The target was a Cytophagales protein containing an N-terminal domain of the co-chaperone DjlA. The site lay mostly along two helical stretches and the loop between them, where exposed isoleucines sat among charged and polar side chains.

Target sequence: MYSPDVSLGIGSVVYALTKVDGRLQREEMQTVKEVFVDEPHGDLALYSFFLRENVNESVEDAYTFGMRRLLDKRAELNEPLKKRFIDILIRVARAHDTVSREERELIQRFTDQIQRL

Starting nanobody (VHH) sequence: EVQLVESGGGLVQAGGSLRLSCAASGFTSSILVMDWYRQAPGKQRVVVASIFSSGAIKYSNSVKGRFTISRDNAKNTVYLQMNSLKPEDTAVYYCAALALTSGSKFAEYWGQGTQVTVSS

Structure prediction before any mutation:
């Protein structure tokens, strides 16, 4: 289990991922909903995501906000949870079968930062 | 060293079944997703089924309801049960894995491929 701030953070990172290579597609949107359905505070993660989608927040602003929330809660981020978040990003990126260069770079950046906690 | 080895391909009549296996060995890192791809003659290689480290599964629309992907974690092996085979399923089937290495770098691995031929 993890706090609401972690959910807001991961929701924002997922938004940044869907934004990095263009317009959100139907398959990506469905996948975003699916990855959070069983997560603690999944409604807040989706809220964080759709709030940013509604205002068309930049990739960098969304990513930075999301990572700050996660880093502030690093005591809650055990190794299984870090792997689960990486899995969530991979699942969203694979919504269209291929992972773009931009998506791969963002997931790599996230992985590097989260694994150092 | 990392290896993916496919087996189970062959010739089968339309309506038949085959079970493909992909044995993964030499991984010292976390496997994030394992896929089955196929490449028909003259076509691009496409994903047909994926199983993620979480256990989540995704199928292409062309195989949904006919193919089943599964995983045996103890054997580090992924299977593709292919039922109700059609001539259109004729292709080389490849196993692929995306893994996170010890340096927190992503690496892609591919098997050699196994031929599946479905005769009418």

Residues were numbered sequentially along each chain, not by an antibody scheme. All structures, and every judgment that a mutation strengthened, weakened or preserved binding, came from computation rather than measurement.

In the starting model, the binder's L32, F52, L98 and F106 gathered around target I90. Three salt bridges accompanied this hydrophobic cluster, joining binder D35, K58 and E108 to target R94, D97 and R104, respectively. This nanobody was the first working design, meaning the best so far, from which each variant was made and against which it was compared.

The first design changed K to I at position 58 in CDR2 and E to W at position 108 in CDR3, and predicted binding was greatly reduced. The lysine had paired with target D97 and hydrogen-bonded to the backbone of R94 and A95, while the glutamate had paired with target R104. No reliable complex emerged, plausibly because neither hydrophobic replacement could form a salt bridge.

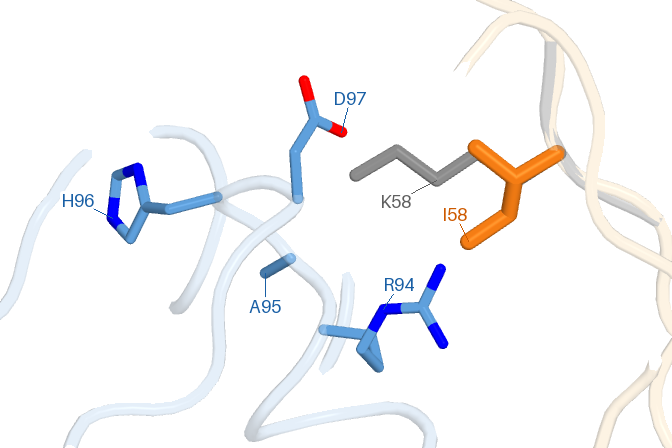
K to I at position 58, overlaid on the earlier pose, with the old side chain gray, the new one orange and target R94, A95, H96 and D97 blue. Each close-up shows one of several predicted models, with close polar atoms joined by dashes; only those that persist from model to model count as bonds in the text.

Mutating F to D at position 106 in CDR3 was predicted to be strongly deleterious. The ring had rested against target I90, I107 and Q108, and without it the nanobody could not be placed with confidence. A carboxylate is costly to strip of water and probably suited this largely nonpolar patch poorly.

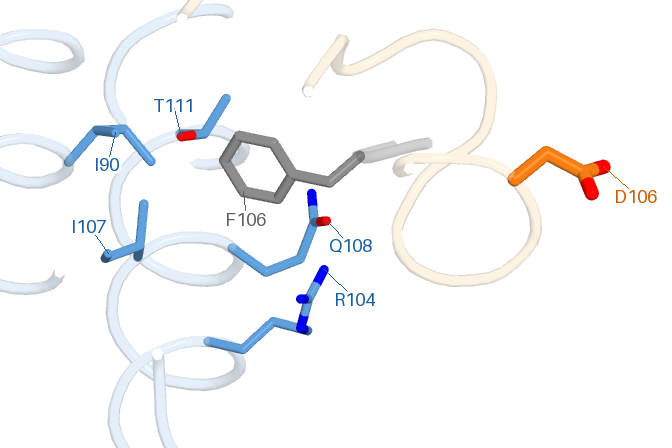
F to D at position 106, overlaid on the earlier pose beside target I90, I107 and Q108.

With D to M at position 35 in CDR1, the design ranked far lower. Methionine could not reproduce the aspartate's salt bridge to target R94, and the binding mode became uncertain. As the only mutation, it suggested that this charge pair was an important anchor.

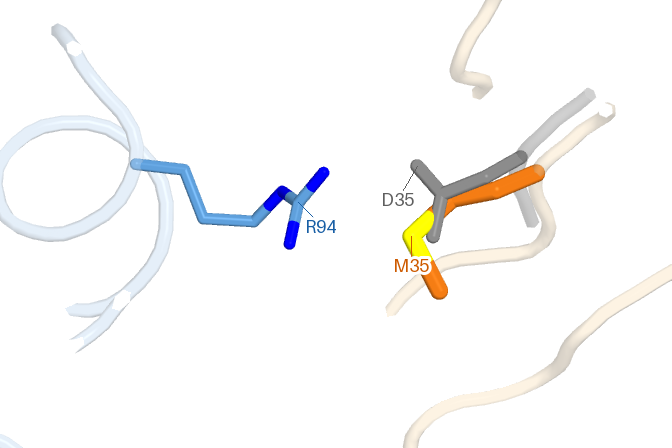
D to M at position 35, shown with target R94.

Next came S to D at position 54 in CDR2 and F to Y at position 106, which gave much lower predicted affinity. The serine had hydrogen-bonded to target D87, so an aspartate there may have been repelled. Tyrosine also added a polar hydroxyl to a ring that had lain against target I90 and I107. No dependable structure resulted, and either mutation could have been responsible.

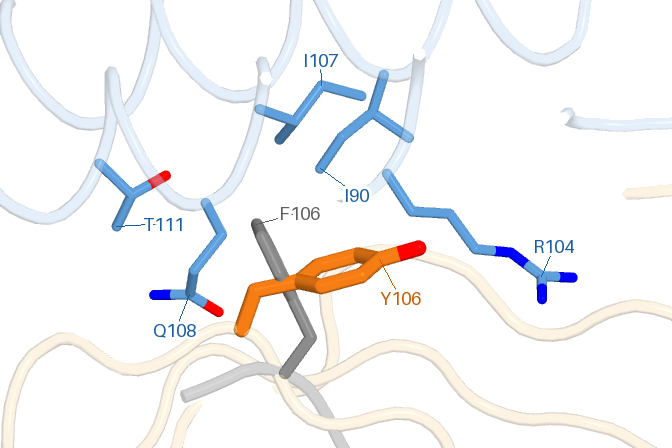
F to Y at position 106, with target I90, R104, I107 and Q108.

The modelled interface deteriorated sharply with L to I at position 32 in CDR1 and K to Y at position 58. The leucine had touched target I90, and isoleucine, branching closer to the backbone, might have fitted differently. Tyrosine lacked the charge that had paired with target D97. The pose was unresolved, and the two effects could not be separated.

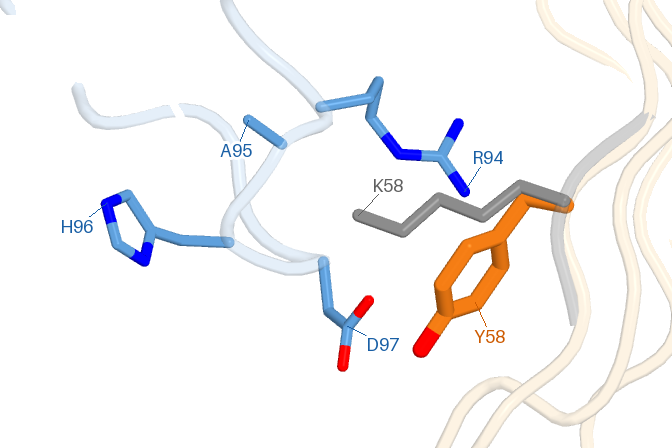
K to Y at position 58, superimposed on the earlier pose near target R94, A95 and D97.

Combining F to D at position 52 in CDR2 with K to R at position 58 also ranked far lower. The phenylalanine had covered target I90, R91 and R94, a broad surface that a short acid could hardly span. Arginine kept the lysine's charge but altered its reach and hydrogen-bonding geometry. Either might explain why no convincing complex formed in the model.

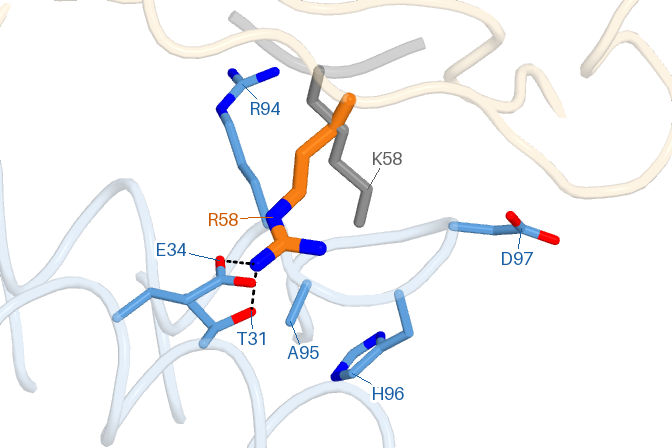
K to R at position 58, with target E34, R94, A95 and D97.

Two CDR3 mutations, L to G at position 100 and E to W at position 108, greatly reduced predicted binding. They removed the side chain that had leaned on target T111 and the charge that had engaged target R104. Glycine may also have loosened the loop, although the model was too uncertain to show this.

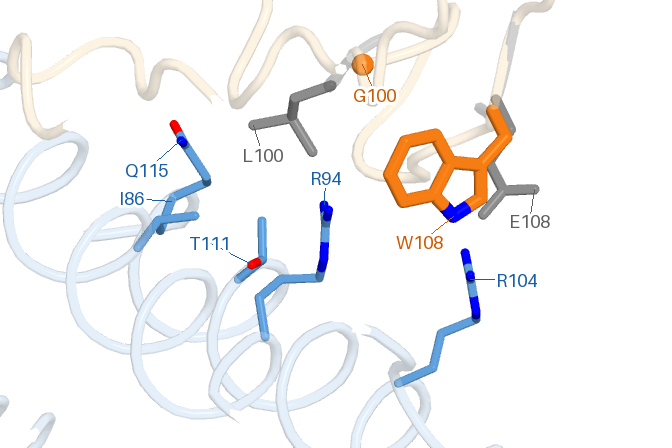
L to G at position 100 and E to W at position 108, overlaid on the earlier pose near target R104 and T111.

Changing S to G at position 104 and K to N at position 105, both in CDR3, was predicted to be about neutral. Glycine kept the hydrogen bond to target Q108, which came from the binder's backbone, and residue 105 only grazed that glutamine before and after. Elsewhere, binder F106 traded contact with target I90 for T111, and binder K58 lost its bond to the backbone of target R94. Neither original side chain seemed essential, but the mutations were not kept.

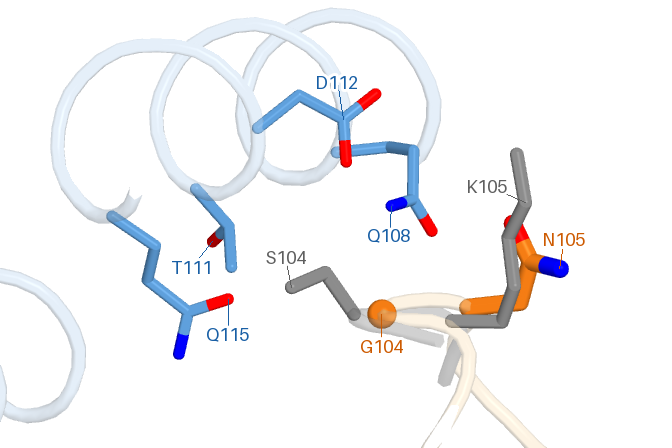
S to G at position 104 and K to N at position 105, with target Q108, T111, D112 and Q115.

Predicted affinity was far lower after D to W at position 35 and S to H at position 104. Tryptophan put a bulky, uncharged ring where the salt bridge to target R94 had been. With no trustworthy pose, the fate of the backbone bond from binder residue 104 to target Q108 was unknown. The earlier methionine result suggested that losing the aspartate would have been enough.

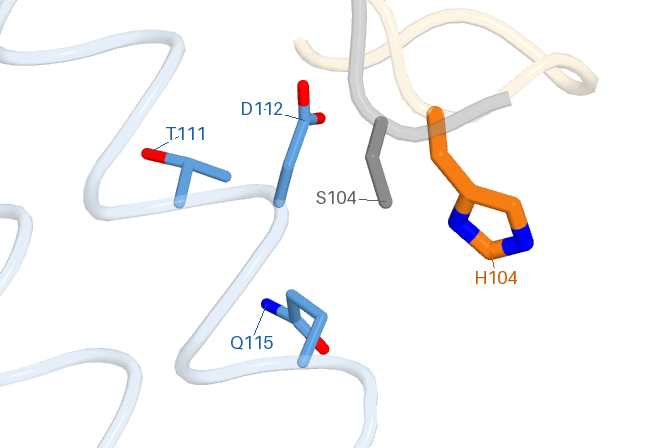
S to H at position 104, placed on the earlier pose beside target T111, D112 and Q115.

The pair F to L at position 52 and E to D at position 108 was predicted to be highly deleterious. Leucine offered less surface than the ring that had spanned target I90, R91 and R94, and aspartate shortened the side chain reaching target R104. Both mutations preserved broad chemical character, yet the nanobody had no well-defined placement, and this design alone could not say which mattered.

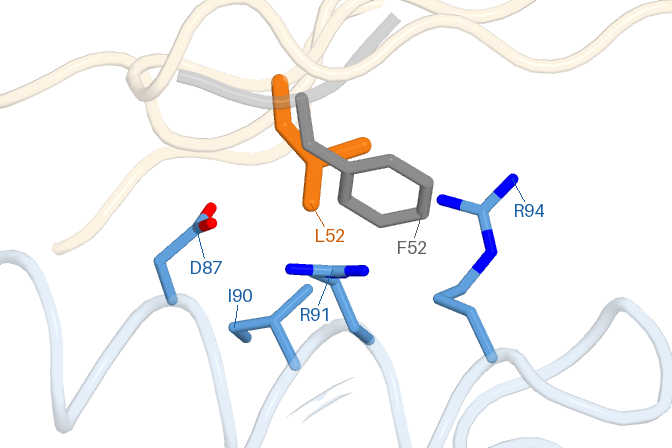
F to L at position 52, with target D87, I90, R91 and R94.

With K to Q at position 105 and F to L at position 106, predicted binding was improved. Residue 105 still only brushed target Q108. The leucine kept the contacts with target I107 and Q108, including the backbone hydrogen bond, and lay against R104 in place of I90. A smaller hydrophobic side chain may have fitted this helix better, though neither mutation was tested alone. This became the working design.

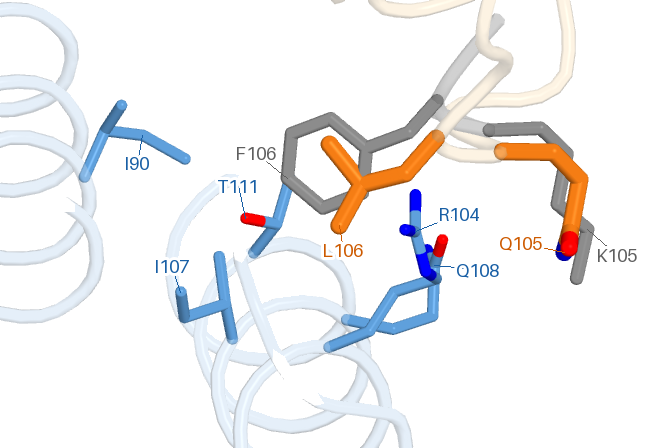
K to Q at position 105 and F to L at position 106, with target I90, R104, I107 and Q108.

Mutating S to R at position 54 left predicted binding essentially unchanged. The serine's hydrogen bonds to target D87 gave way to packing against R84 and D87 and a salt bridge with target E39, while binder S30 gained contact with target K83. However, the arginine also sat near the like charge of target R84. Gains and costs apparently cancelled, and the serine stayed.

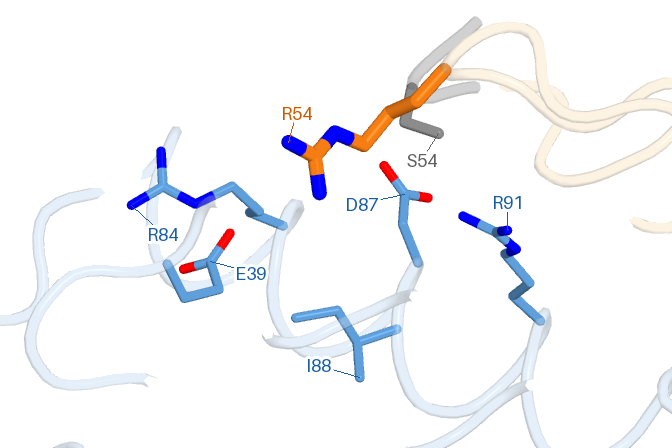
S to R at position 54, with target E39, R84 and D87.

The design carrying A to L at position 56 in CDR2 ranked far lower. Alanine had sat against target R91, and with leucine no credible pose was found. Its branched shape may have been awkward there, but the contacts did not establish a cause.

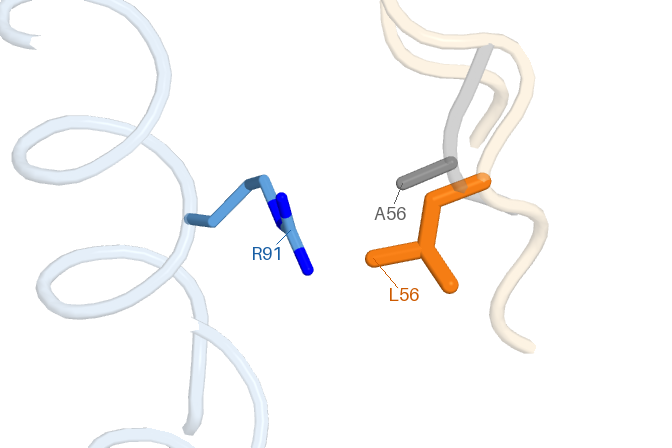
A to L at position 56, beside target R91.

After S to N at position 104 and Q to Y at position 105, predicted binding was reduced. In the working design, the serine hydrogen-bonded to target Q115 as well as bonding through its backbone to target Q108. Asparagine kept the backbone bond but merely rested against Q115, and tyrosine made as little contact with Q108 as glutamine had. The lost hydrogen bond may have contributed, although glycine had been tolerated earlier and the tyrosine could not be ruled out.

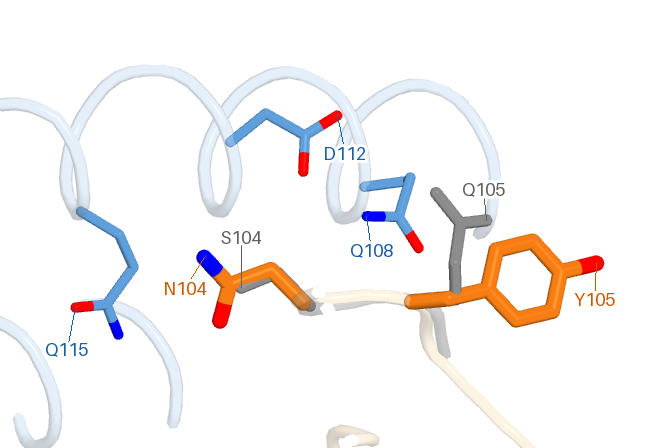
S to N at position 104 and Q to Y at position 105, with target Q108, D112 and Q115.

On its own, E to D at position 108 was predicted to be strongly beneficial. Both acids formed a salt bridge with target R104, so the contacts did not explain the gain. Perhaps the shorter side chain held its charge in place with less flexibility to lose. The result also pointed to the leucine at position 52 as the likelier problem in the earlier pairing, though the background had since changed. The aspartate joined the working design.

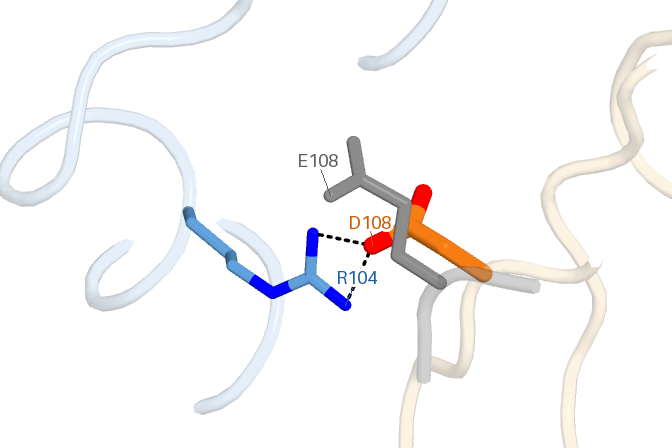
E to D at position 108, shown with target R104.

The modelled interface improved with S to R at position 53 and A to Y at position 56, both in CDR2. Where serine had hydrogen-bonded to target D87, arginine formed a salt bridge with it, lay along K83 and D87, and bonded to the backbone of K83. Tyrosine kept the contact with target R91, and a flat ring may suit an arginine's face better than leucine did. Elsewhere, binder K58 gained a bond to the backbone of target R94, and binder S104 settled against target T111 and D112. Binder S30, L32 and V33 lost contacts with target K83, I86 and I90, respectively. Both mutations were kept, with their separate contributions unknown.

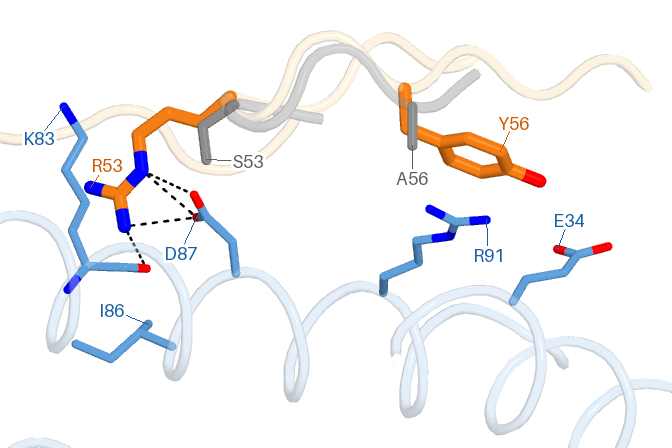
S to R at position 53 and A to Y at position 56, with target K83, D87 and R91.

That design was the best overall and ranked far higher than the start. It differed by R53, Y56, Q105, L106 and D108, and its interface was predicted with confidence.

Final sequence: EVQLVESGGGLVQAGGSLRLSCAASGFTSSILVMDWYRQAPGKQRVVVASIFRSGYIKYSNSVKGRFTISRDNAKNTVYLQMNSLKPEDTAVYYCAALALTSGSQLADYWGQGTQVTVSS

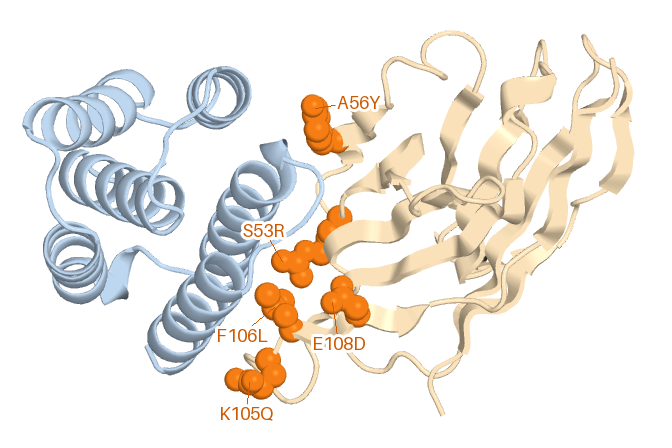
The whole final complex, with the target pale blue, the binder pale orange and the side chains that differ from the start as orange spheres.

The predictions favored a binder that covered target I90 with hydrophobic side chains and matched the charges around it. Binder L32, F52, L98 and L106 supplied that cover, with an aromatic ring apparently preferred at 52 and a nonpolar residue at 106. The charge pairs called for an acid at binder position 35 facing target R94, lysine at 58 facing target D97 and the nearby backbone, and aspartate rather than glutamate at 108 facing target R104. Arginine at 53 and tyrosine at 56 were favored together, against target D87 and R91, as was glutamine at 105 together with leucine at 106. Binder positions 54, 104 and 105 tolerated some substitutions.

The clearest things to avoid were methionine in place of the acid at 35, aspartate at 106 and leucine at 56. Every design that replaced binder F52 or K58, or put aspartate at 54 or tryptophan at 108, also had much lower predicted affinity, although that evidence came only from paired mutations.